The target is acyl carrier protein from Burkholderiales.

Target sequence: MNASPSQTASLQADTVSDWLVDYLARKLSIDPKKIDTEATFAEYGVDSMIAIVMSGDLSSWAACDLNPTALYEYPSISALSQHICELKGQGALAAGSMA

Starting nanobody, numbered sequentially: EVQLVESGGRLVRTGGSLRLSCAASGFTDSIEYEGWFRQAPGKEREVVAAIYVSDGRTWHADFVKGRFTISRDNAKNTVYLQMNSLKPEDTAVYYCAAAVSDDEGPLSSYWGQGTQVTVSS

Computed backbone of the complex, before any changes:
């Protein structure tokens, strides 16, 4: 299990990607070496309900406000990881720019 | 035999209200998450509302915010969708779904058969 980012203002896309690979391996019993980060979540048997669960767990782990529909909008590990990185970077930049 | 059975869908006029129910039976493991989804003809299924059973946290899609409320009666193992201020665009088949994990095993999802909601002008 990947360590949760404490309350850091930013989160690297590679870290999110590693978390998602580990999540799919544990939750869907997929060999992590067989996971293609460009493939869609649907290719791994992630249906709409499982996608909602994953988005909730990801939101809690990343400490961000993630829409439960995020896996539909960003349907691969690489796309979703990039999106999370952008959310955390945007929030961090806004907060840090004042002082 | 695990079942999710929706009920309560019917024809209503614009501005009306309905409450949908989804009764869960036959589950031997704890349901972790439940949601309501809908699918209109020719459209993709979309999430309407969701509830995290363990802590009671809820979420509602923007297109229903303020009008629909998900809730759960844990003793009856039943999830509800209260739908107010209904609009013709809410016309769809509404599905209940649940996610279950058995003792650190993989997640499994279960789906009901759906209940039709029709909103007339």
């Amino acid at each position: 299990m990947n360590a949760s980012p404490s309350q850091t203002a930013s989160l690297q896309a590679d870290t999110v990607s590693d978390w998602l690979v580990d999540y799919l391996a544990r939750k869907l019993s997929i060999d992590p070496k067989k996971i293609d980060t460009e493939a869609t979540f649907a290719e791994y048997g992630v249906d709409s309900m499982i996608a909602i669960v994953m988005s909730g767990d990801l939101s809690s782990w990343a400490a961000c406000d993630l829409n439960p529909t995020a896996l539909y909008e960003y349907p691969s590990i690489s796309a979703l990881s990039q999106h999370i990185c952008e959310l955390k970077g945007q929030g961090a930049l806004a907060a840090g720019s004042m002082a | 035999e695990v079942q999710l059975v929706e009920s309560g869908g019917r024809l209503v006029r614009t501005g009306g209200s309905l409450r949908l129910s989804c009764a869960a039976s036959g589950f031997t493991d704890s349901i972790e998450y439940e949601g309501w989804f809908r699918q209109a003809p020719g459209k993709e299924r979309e999430v309407v509302a969701a509830i995290y059973v363990s802590d009671g946290r809820t979420w509602h899609a923007d297109f229903v915010k303020g009008r629909f409320t998900i809730s759960r009666d844990n003793a009856k193992n039943t999830v509800y969708l209260q739908m107010n201020s209904l609009k013709p665009e809410d016309t769809a088949v509404y599905y209940c779904a649940a996610a279950v994990s058995d003792d650190e095993g993989p997640l499994s999802s279960y789906w009901g058969q759906g209940t039709q909601v029709t909103v007339s002008s």

Every structure here is predicted, and every verdict on binding is computed from those structures rather than measured.

## Variant 1: E34D

Per the model, E34D probably does not alter affinity. Glu34 in the binder's CDR1 only grazes target Met49, as does the shorter aspartate. The starting design remains the parent, our best design so far.

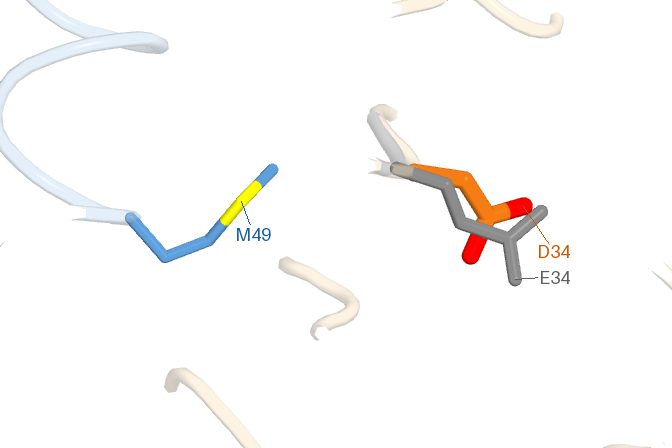
E34D beside target Met49, with the old side chain gray, the new one orange and the target blue. Only one of the repeated predictions is pictured each time, with dashes for its possible hydrogen bonds; only those that persist from model to model count as bonds in the text.

## Variant 2: S109Y

Predicted affinity following S109Y turns out higher. Like serine, this CDR3 tyrosine hydrogen-bonds to target Asp47 and rests against Met49 and Ile50, but it also packs against Asp47. Binder Tyr33 gains contacts with target Gly56 and Asp57, while binder Ala99 leaves Met49. The gains may outweigh that loss, and this becomes the parent.

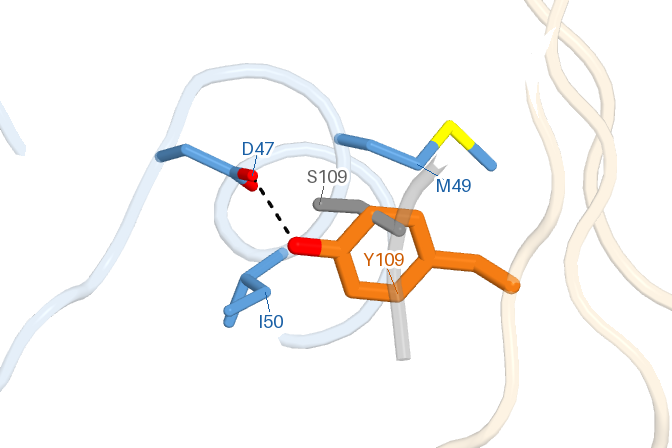
S109Y with target Asp47, Met49 and Ile50.

## Variant 3: P106R

The predicted effect of P106R on affinity is detrimental. Pro106 in CDR3 skims target Arg26, Lys27 and Ser29, whereas arginine settles against Ser29. Elsewhere, new hydrogen bonds form, but binder Tyr33 loses contacts and binder Arg57 loses its salt bridge to target Asp65, so the cost may be indirect.

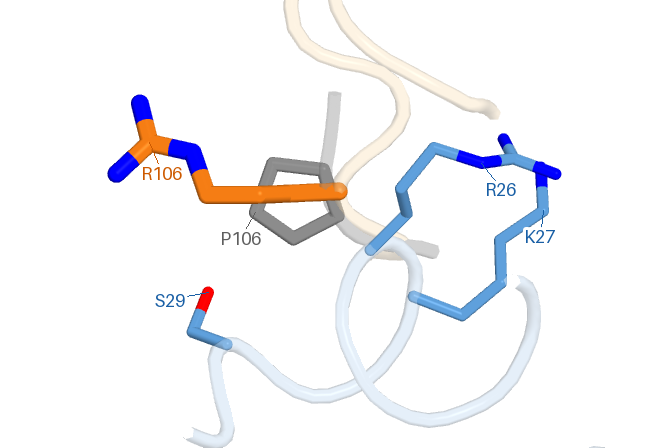
P106R with target Arg26, Lys27 and Ser29.

## Variant 4: E32L+Y33A

In the modelled complex, E32L+Y33A is an affinity-reducing change. In CDR1, Tyr33 lies across target Ile52, Val53, Gly56 and Asp57, hydrogen-bonding to the last. Alanine hardly reaches the target, and Leu32, replacing an unengaged glutamate, only brushes it. Binder Phe37 and Val47 also lose target Ile52. Thinner packing is a plausible cause, though we cannot blame either replacement alone.

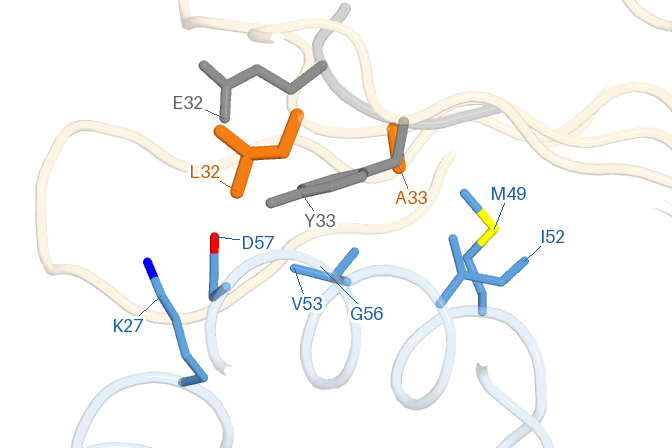
E32L+Y33A with target Lys27, Met49, Ile52, Val53, Gly56 and Asp57.

## Variant 5: P106T+Y109S

If I had to sum up the prediction for P106T+Y109S in a word, it'd be neutral. Thr106 meets target Leu28 and hydrogen-bonds to Ser29. Ser109 gives up packing against target Asp47 but keeps the hydrogen bond, and binder Trp111 bonds there too, while binder Tyr33 loses contacts. These shifts may cancel, and the parent stays.

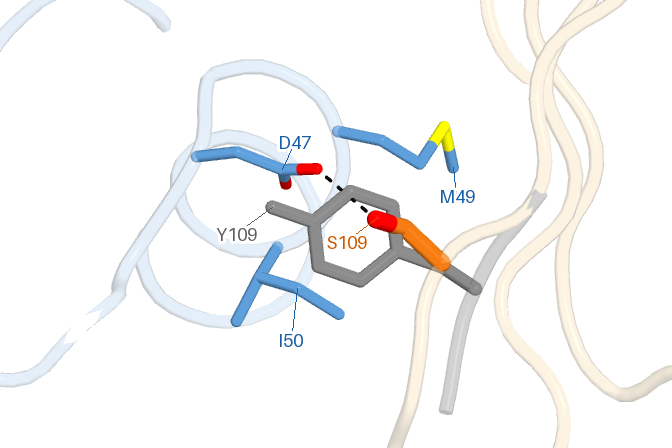
Y109S with target Asp47, Met49 and Ile50, the old binder laid onto the new pose.

## Variant 6: R57Q+Y109N

Per the model, R57Q+Y109N probably lowers affinity a great deal. It removes the CDR2 charge that pairs with target Asp65 and the CDR3 ring covering target Asp47, Met49 and Ile50. The variant cannot be placed reliably on the target, so we have no new contacts to interpret.

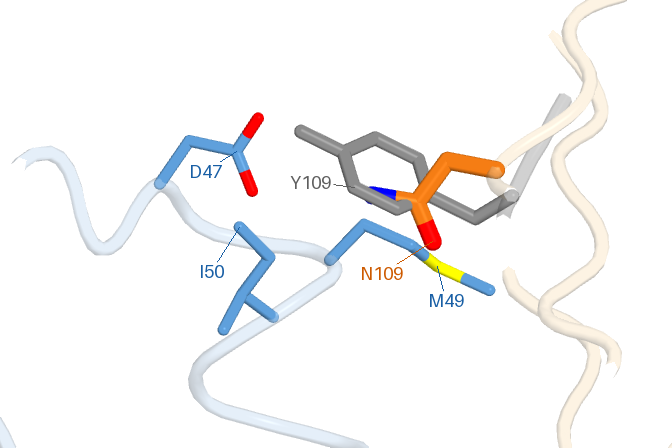
Y109N with target Asp47, Met49 and Ile50.

## Variant 7: Y33V+W59V+Y109W

Computed affinity following Y33V+W59V+Y109W comes out lower. Val33 holds only target Val53. In CDR2, Val59 keeps only Pro68 of the target's Asn67 to Thr69 loop, and Trp109 lacks the hydrogen bond to target Asp47. Any of these losses could contribute.

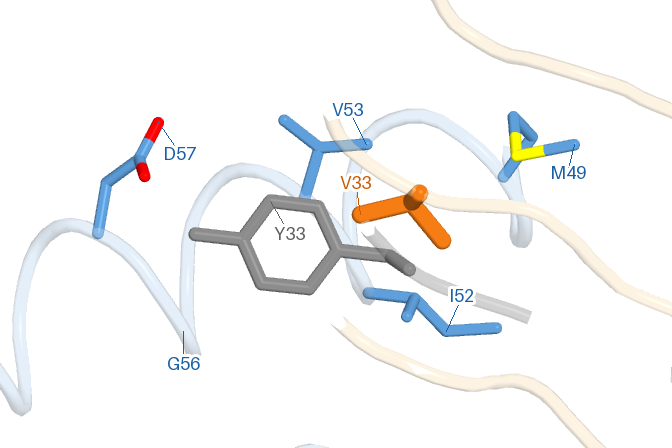
Y33V with target Met49, Ile52, Val53, Gly56 and Asp57.

## Variant 8: Y33R

The expected effect of Y33R on affinity is strongly detrimental. Arginine keeps target Val53 and forms a salt bridge with Asp57, but gives up tyrosine's packing against Ile52, Gly56 and Asp57. A charge pair apparently cannot pay for putting a charged group beside this largely nonpolar helix face.

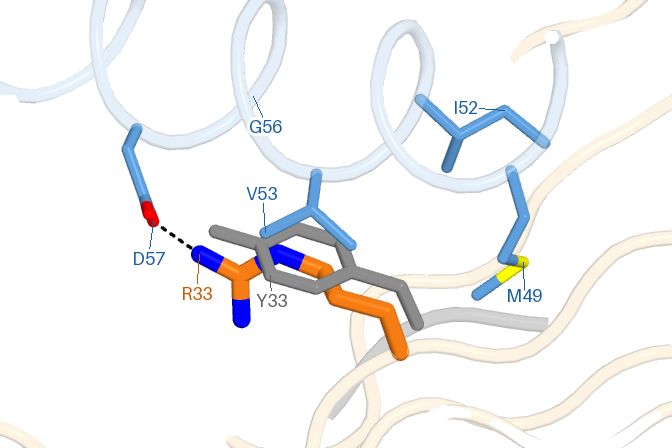
Y33R with target Met49, Ile52, Val53, Gly56 and Asp57.

## Variant 9: Y52R

For the predicted complex, Y52R is an affinity-neutral change. Tyr52 in CDR2 hydrogen-bonds to target Ser55 and leans on Gly56, while arginine bonds to the Gly56 backbone. One polar contact seems to stand in for another, and we keep the parent.

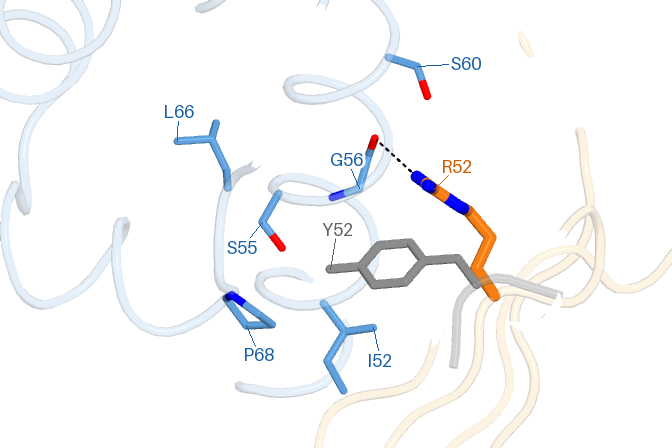
Y52R with target Ile52, Ser55, Gly56, Ser60, Leu66 and Pro68.

## Variant 10: W59L

In a word, the prediction for W59L is worse. Binder Trp59 spans target Asn67, Pro68 and Thr69, but leucine reaches only Pro68. Since this replacement comes alone, it suggests that the loop needs a broad ring as well as a hydrophobic partner.

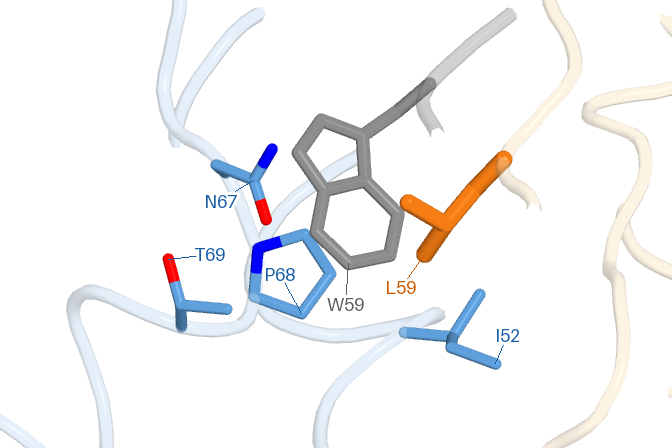
W59L with target Ile52, Asn67, Pro68 and Thr69.

## Variant 11: A98S+Y109W

According to the model, A98S+Y109W probably lowers affinity sharply. In CDR3, Ser98 loses alanine's faint touch on target Met49. Trp109 reaches target Val53 but abandons Asp47, and binder Ala97 and Leu107 lose target Met49 and Ile50, respectively. Both Trp109 variants lack that position's Asp47 hydrogen bond, a possible cause that neither isolates.

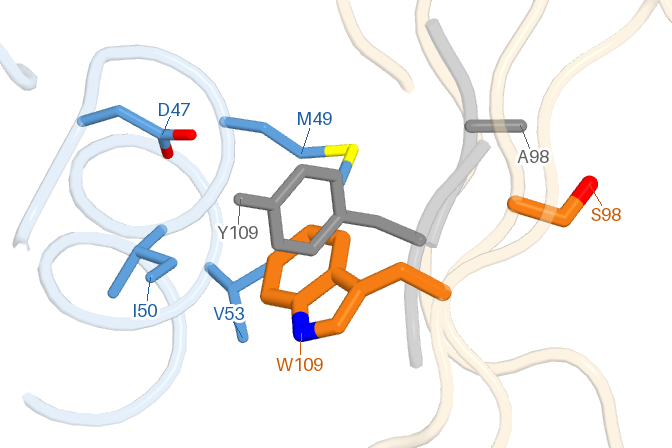
A98S+Y109W with target Asp47, Met49, Ile50 and Val53.

## Variant 12: A97Y+A98L+P106Q

Predicted affinity after A97Y+A98L+P106Q turns out far lower. In the parent, both CDR3 alanines sit by target Met49, and Pro106 makes only glancing contact. Larger side chains might crowd Met49, but without a trustworthy pose that remains a guess.

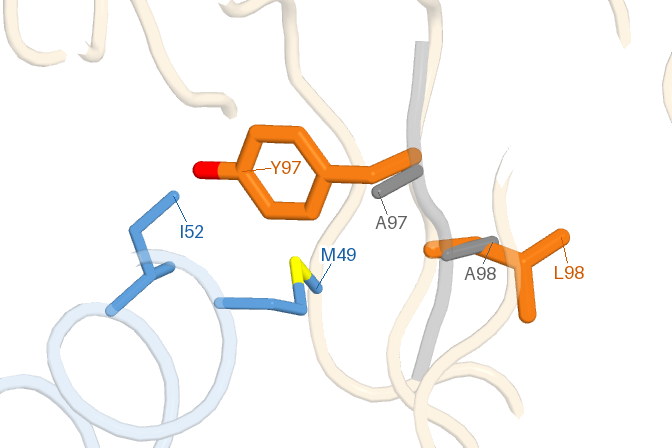
A97Y+A98L with target Met49 and Ile52, the variant laid onto the parent's pose.

## Variant 13: P106G+Y109S

No effect on affinity is expected from P106G+Y109S. Like proline, Gly106 merely skims target Arg26 and Lys27. Ser109 keeps the hydrogen bond to target Asp47, and binder Trp111 again joins it, perhaps offsetting the lost ring and binder Tyr33's reduced contacts. The parent still carries only S109Y.

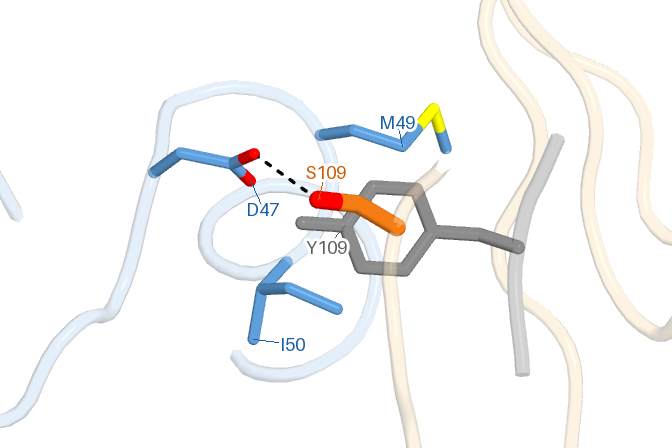
Y109S with target Asp47, Met49 and Ile50.

## Variant 14: Y33A+P106R+Y109S

In the modelled complex, Y33A+P106R+Y109S is a strongly affinity-enhancing change, and it becomes the parent. Ala33 surrenders tyrosine's broad contact, and Arg106 touches the target as lightly as proline. Ser109 keeps its bond to target Asp47, binder Trp111 adds its own, and binder Ala99 regains target Met49.

These contacts do not explain so large a gain. Each replacement has already appeared in a neutral or worse variant, so their effects seem to depend on the combination.

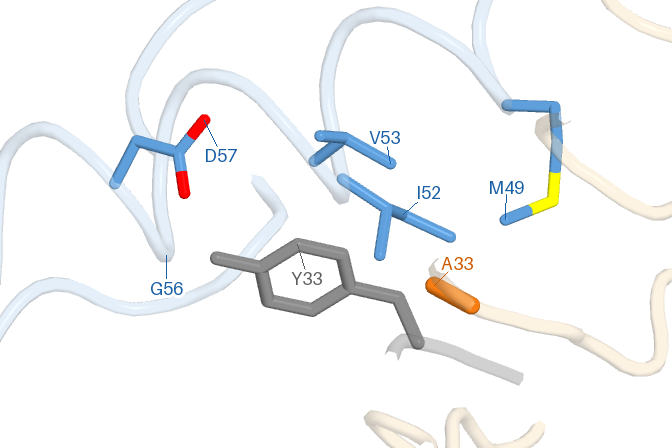
Y33A with target Met49, Ile52, Val53, Gly56 and Asp57.

## Variant 15: G35L+L107V+S109A

If I had to sum up the prediction for G35L+L107V+S109A, it'd be much worse. Leu35 in CDR1 adds packing against target Met49 and Ile52. However, Val107 loses leucine's contact with target Val53 and its backbone hydrogen bond to Lys27. Ala109 has no hydroxyl for target Asp47, and binder Trp111 lets go of it too. The added bulk apparently cannot make up for those anchors.

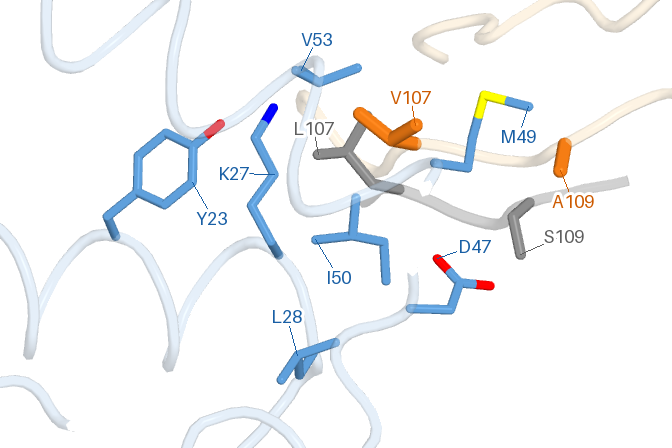
L107V+S109A with target Tyr23, Lys27, Leu28, Asp47, Met49, Ile50 and Val53.

## Variant 16: E32L+R106I

Per the model, E32L+R106I probably boosts affinity. Binder Glu32 sits near target Asp57, like charge against like; leucine removes that charge and nestles against target Val53. Ile106 turns a glancing touch into packing against target Lys27, and binder Leu107 gains target Tyr23. Less repulsion and more nonpolar contact may both help, and we carry both replacements forward.

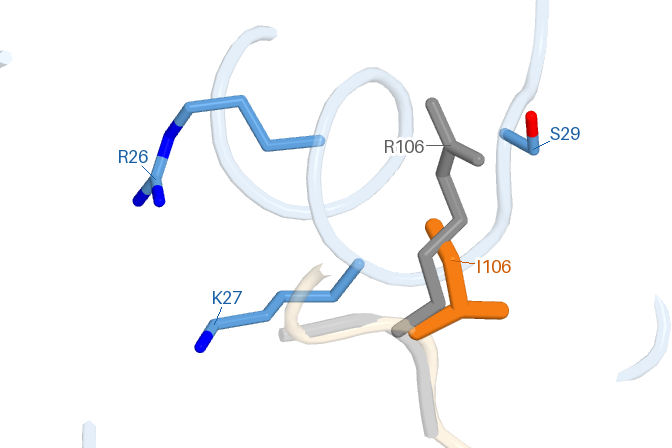
R106I with target Arg26, Lys27 and Ser29.

## Variant 17: A33Y+Y52R+S101T

Computed affinity following A33Y+Y52R+S101T is essentially unchanged. Tyr33 meets target Ile52, Val53 and Met98, while binder Leu32 loses Val53. Arg52 trades target Ile52 and Gly56 for the target's Met98 and Ala99, and CDR3 position 101 stays unengaged. This looks like an even exchange, and the parent stands.

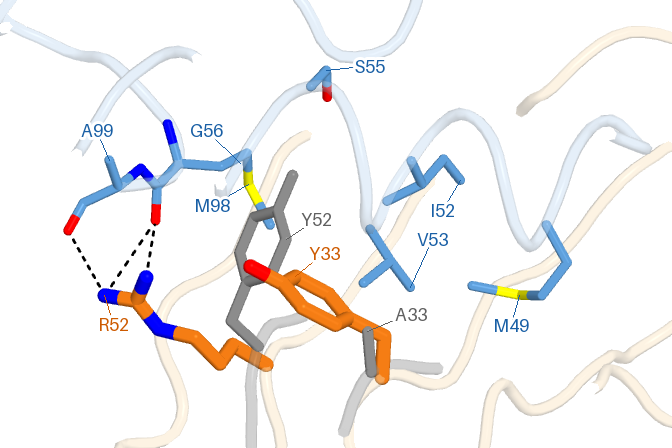
A33Y+Y52R with target Met49, Ile52, Val53, Ser55, Gly56, Met98 and Ala99.

## What the predictions favor

The best design overall carries E32L+Y33A+P106I relative to the start, and its predicted binding is far better.

Its sequence: EVQLVESGGRLVRTGGSLRLSCAASGFTDSILAEGWFRQAPGKEREVVAAIYVSDGRTWHADFVKGRFTISRDNAKNTVYLQMNSLKPEDTAVYYCAAAVSDDEGILSSYWGQGTQVTVSS

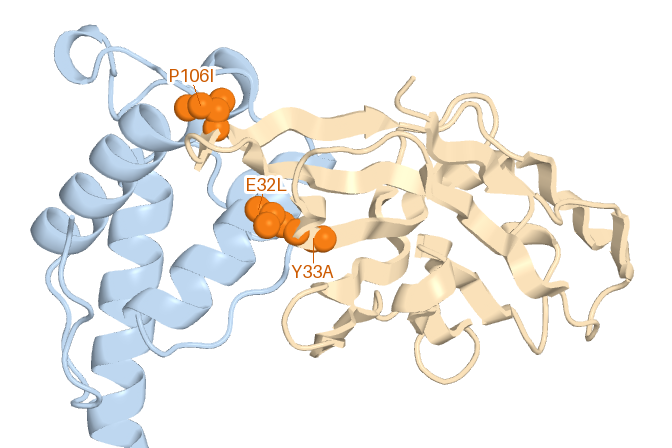
The whole final complex, target pale blue and binder pale orange, with side chains that differ from the start as orange spheres.

The predictions favor a nonpolar surface over the target helix bearing Met49, Ile50, Ile52 and Val53. The binder supplies it with Leu32, Phe37, Leu107 and Trp111, plus small alanines at 50, 97 and 99, though several of these are never varied. Hydrogen bonds frame that patch: binder Ser109 and Trp111 to target Asp47, the Leu107 backbone to target Lys27, and Tyr52 to the backbone of target Ile52. The target's Pro68 loop appears to prefer a broad aromatic at binder position 59.

Binder positions 33 and 106 depend on context, with alanine and isoleucine in the best combination, while position 52 tolerates arginine. The predictions argue against arginine at 33 and smaller side chains at 59. More tentatively, since the evidence comes from combined replacements, they disfavor an acid at 32 alongside Ala33, bulk at 97 and 98, a shorter residue at 107, and anything at 109 that gives up the hydrogen bond to target Asp47.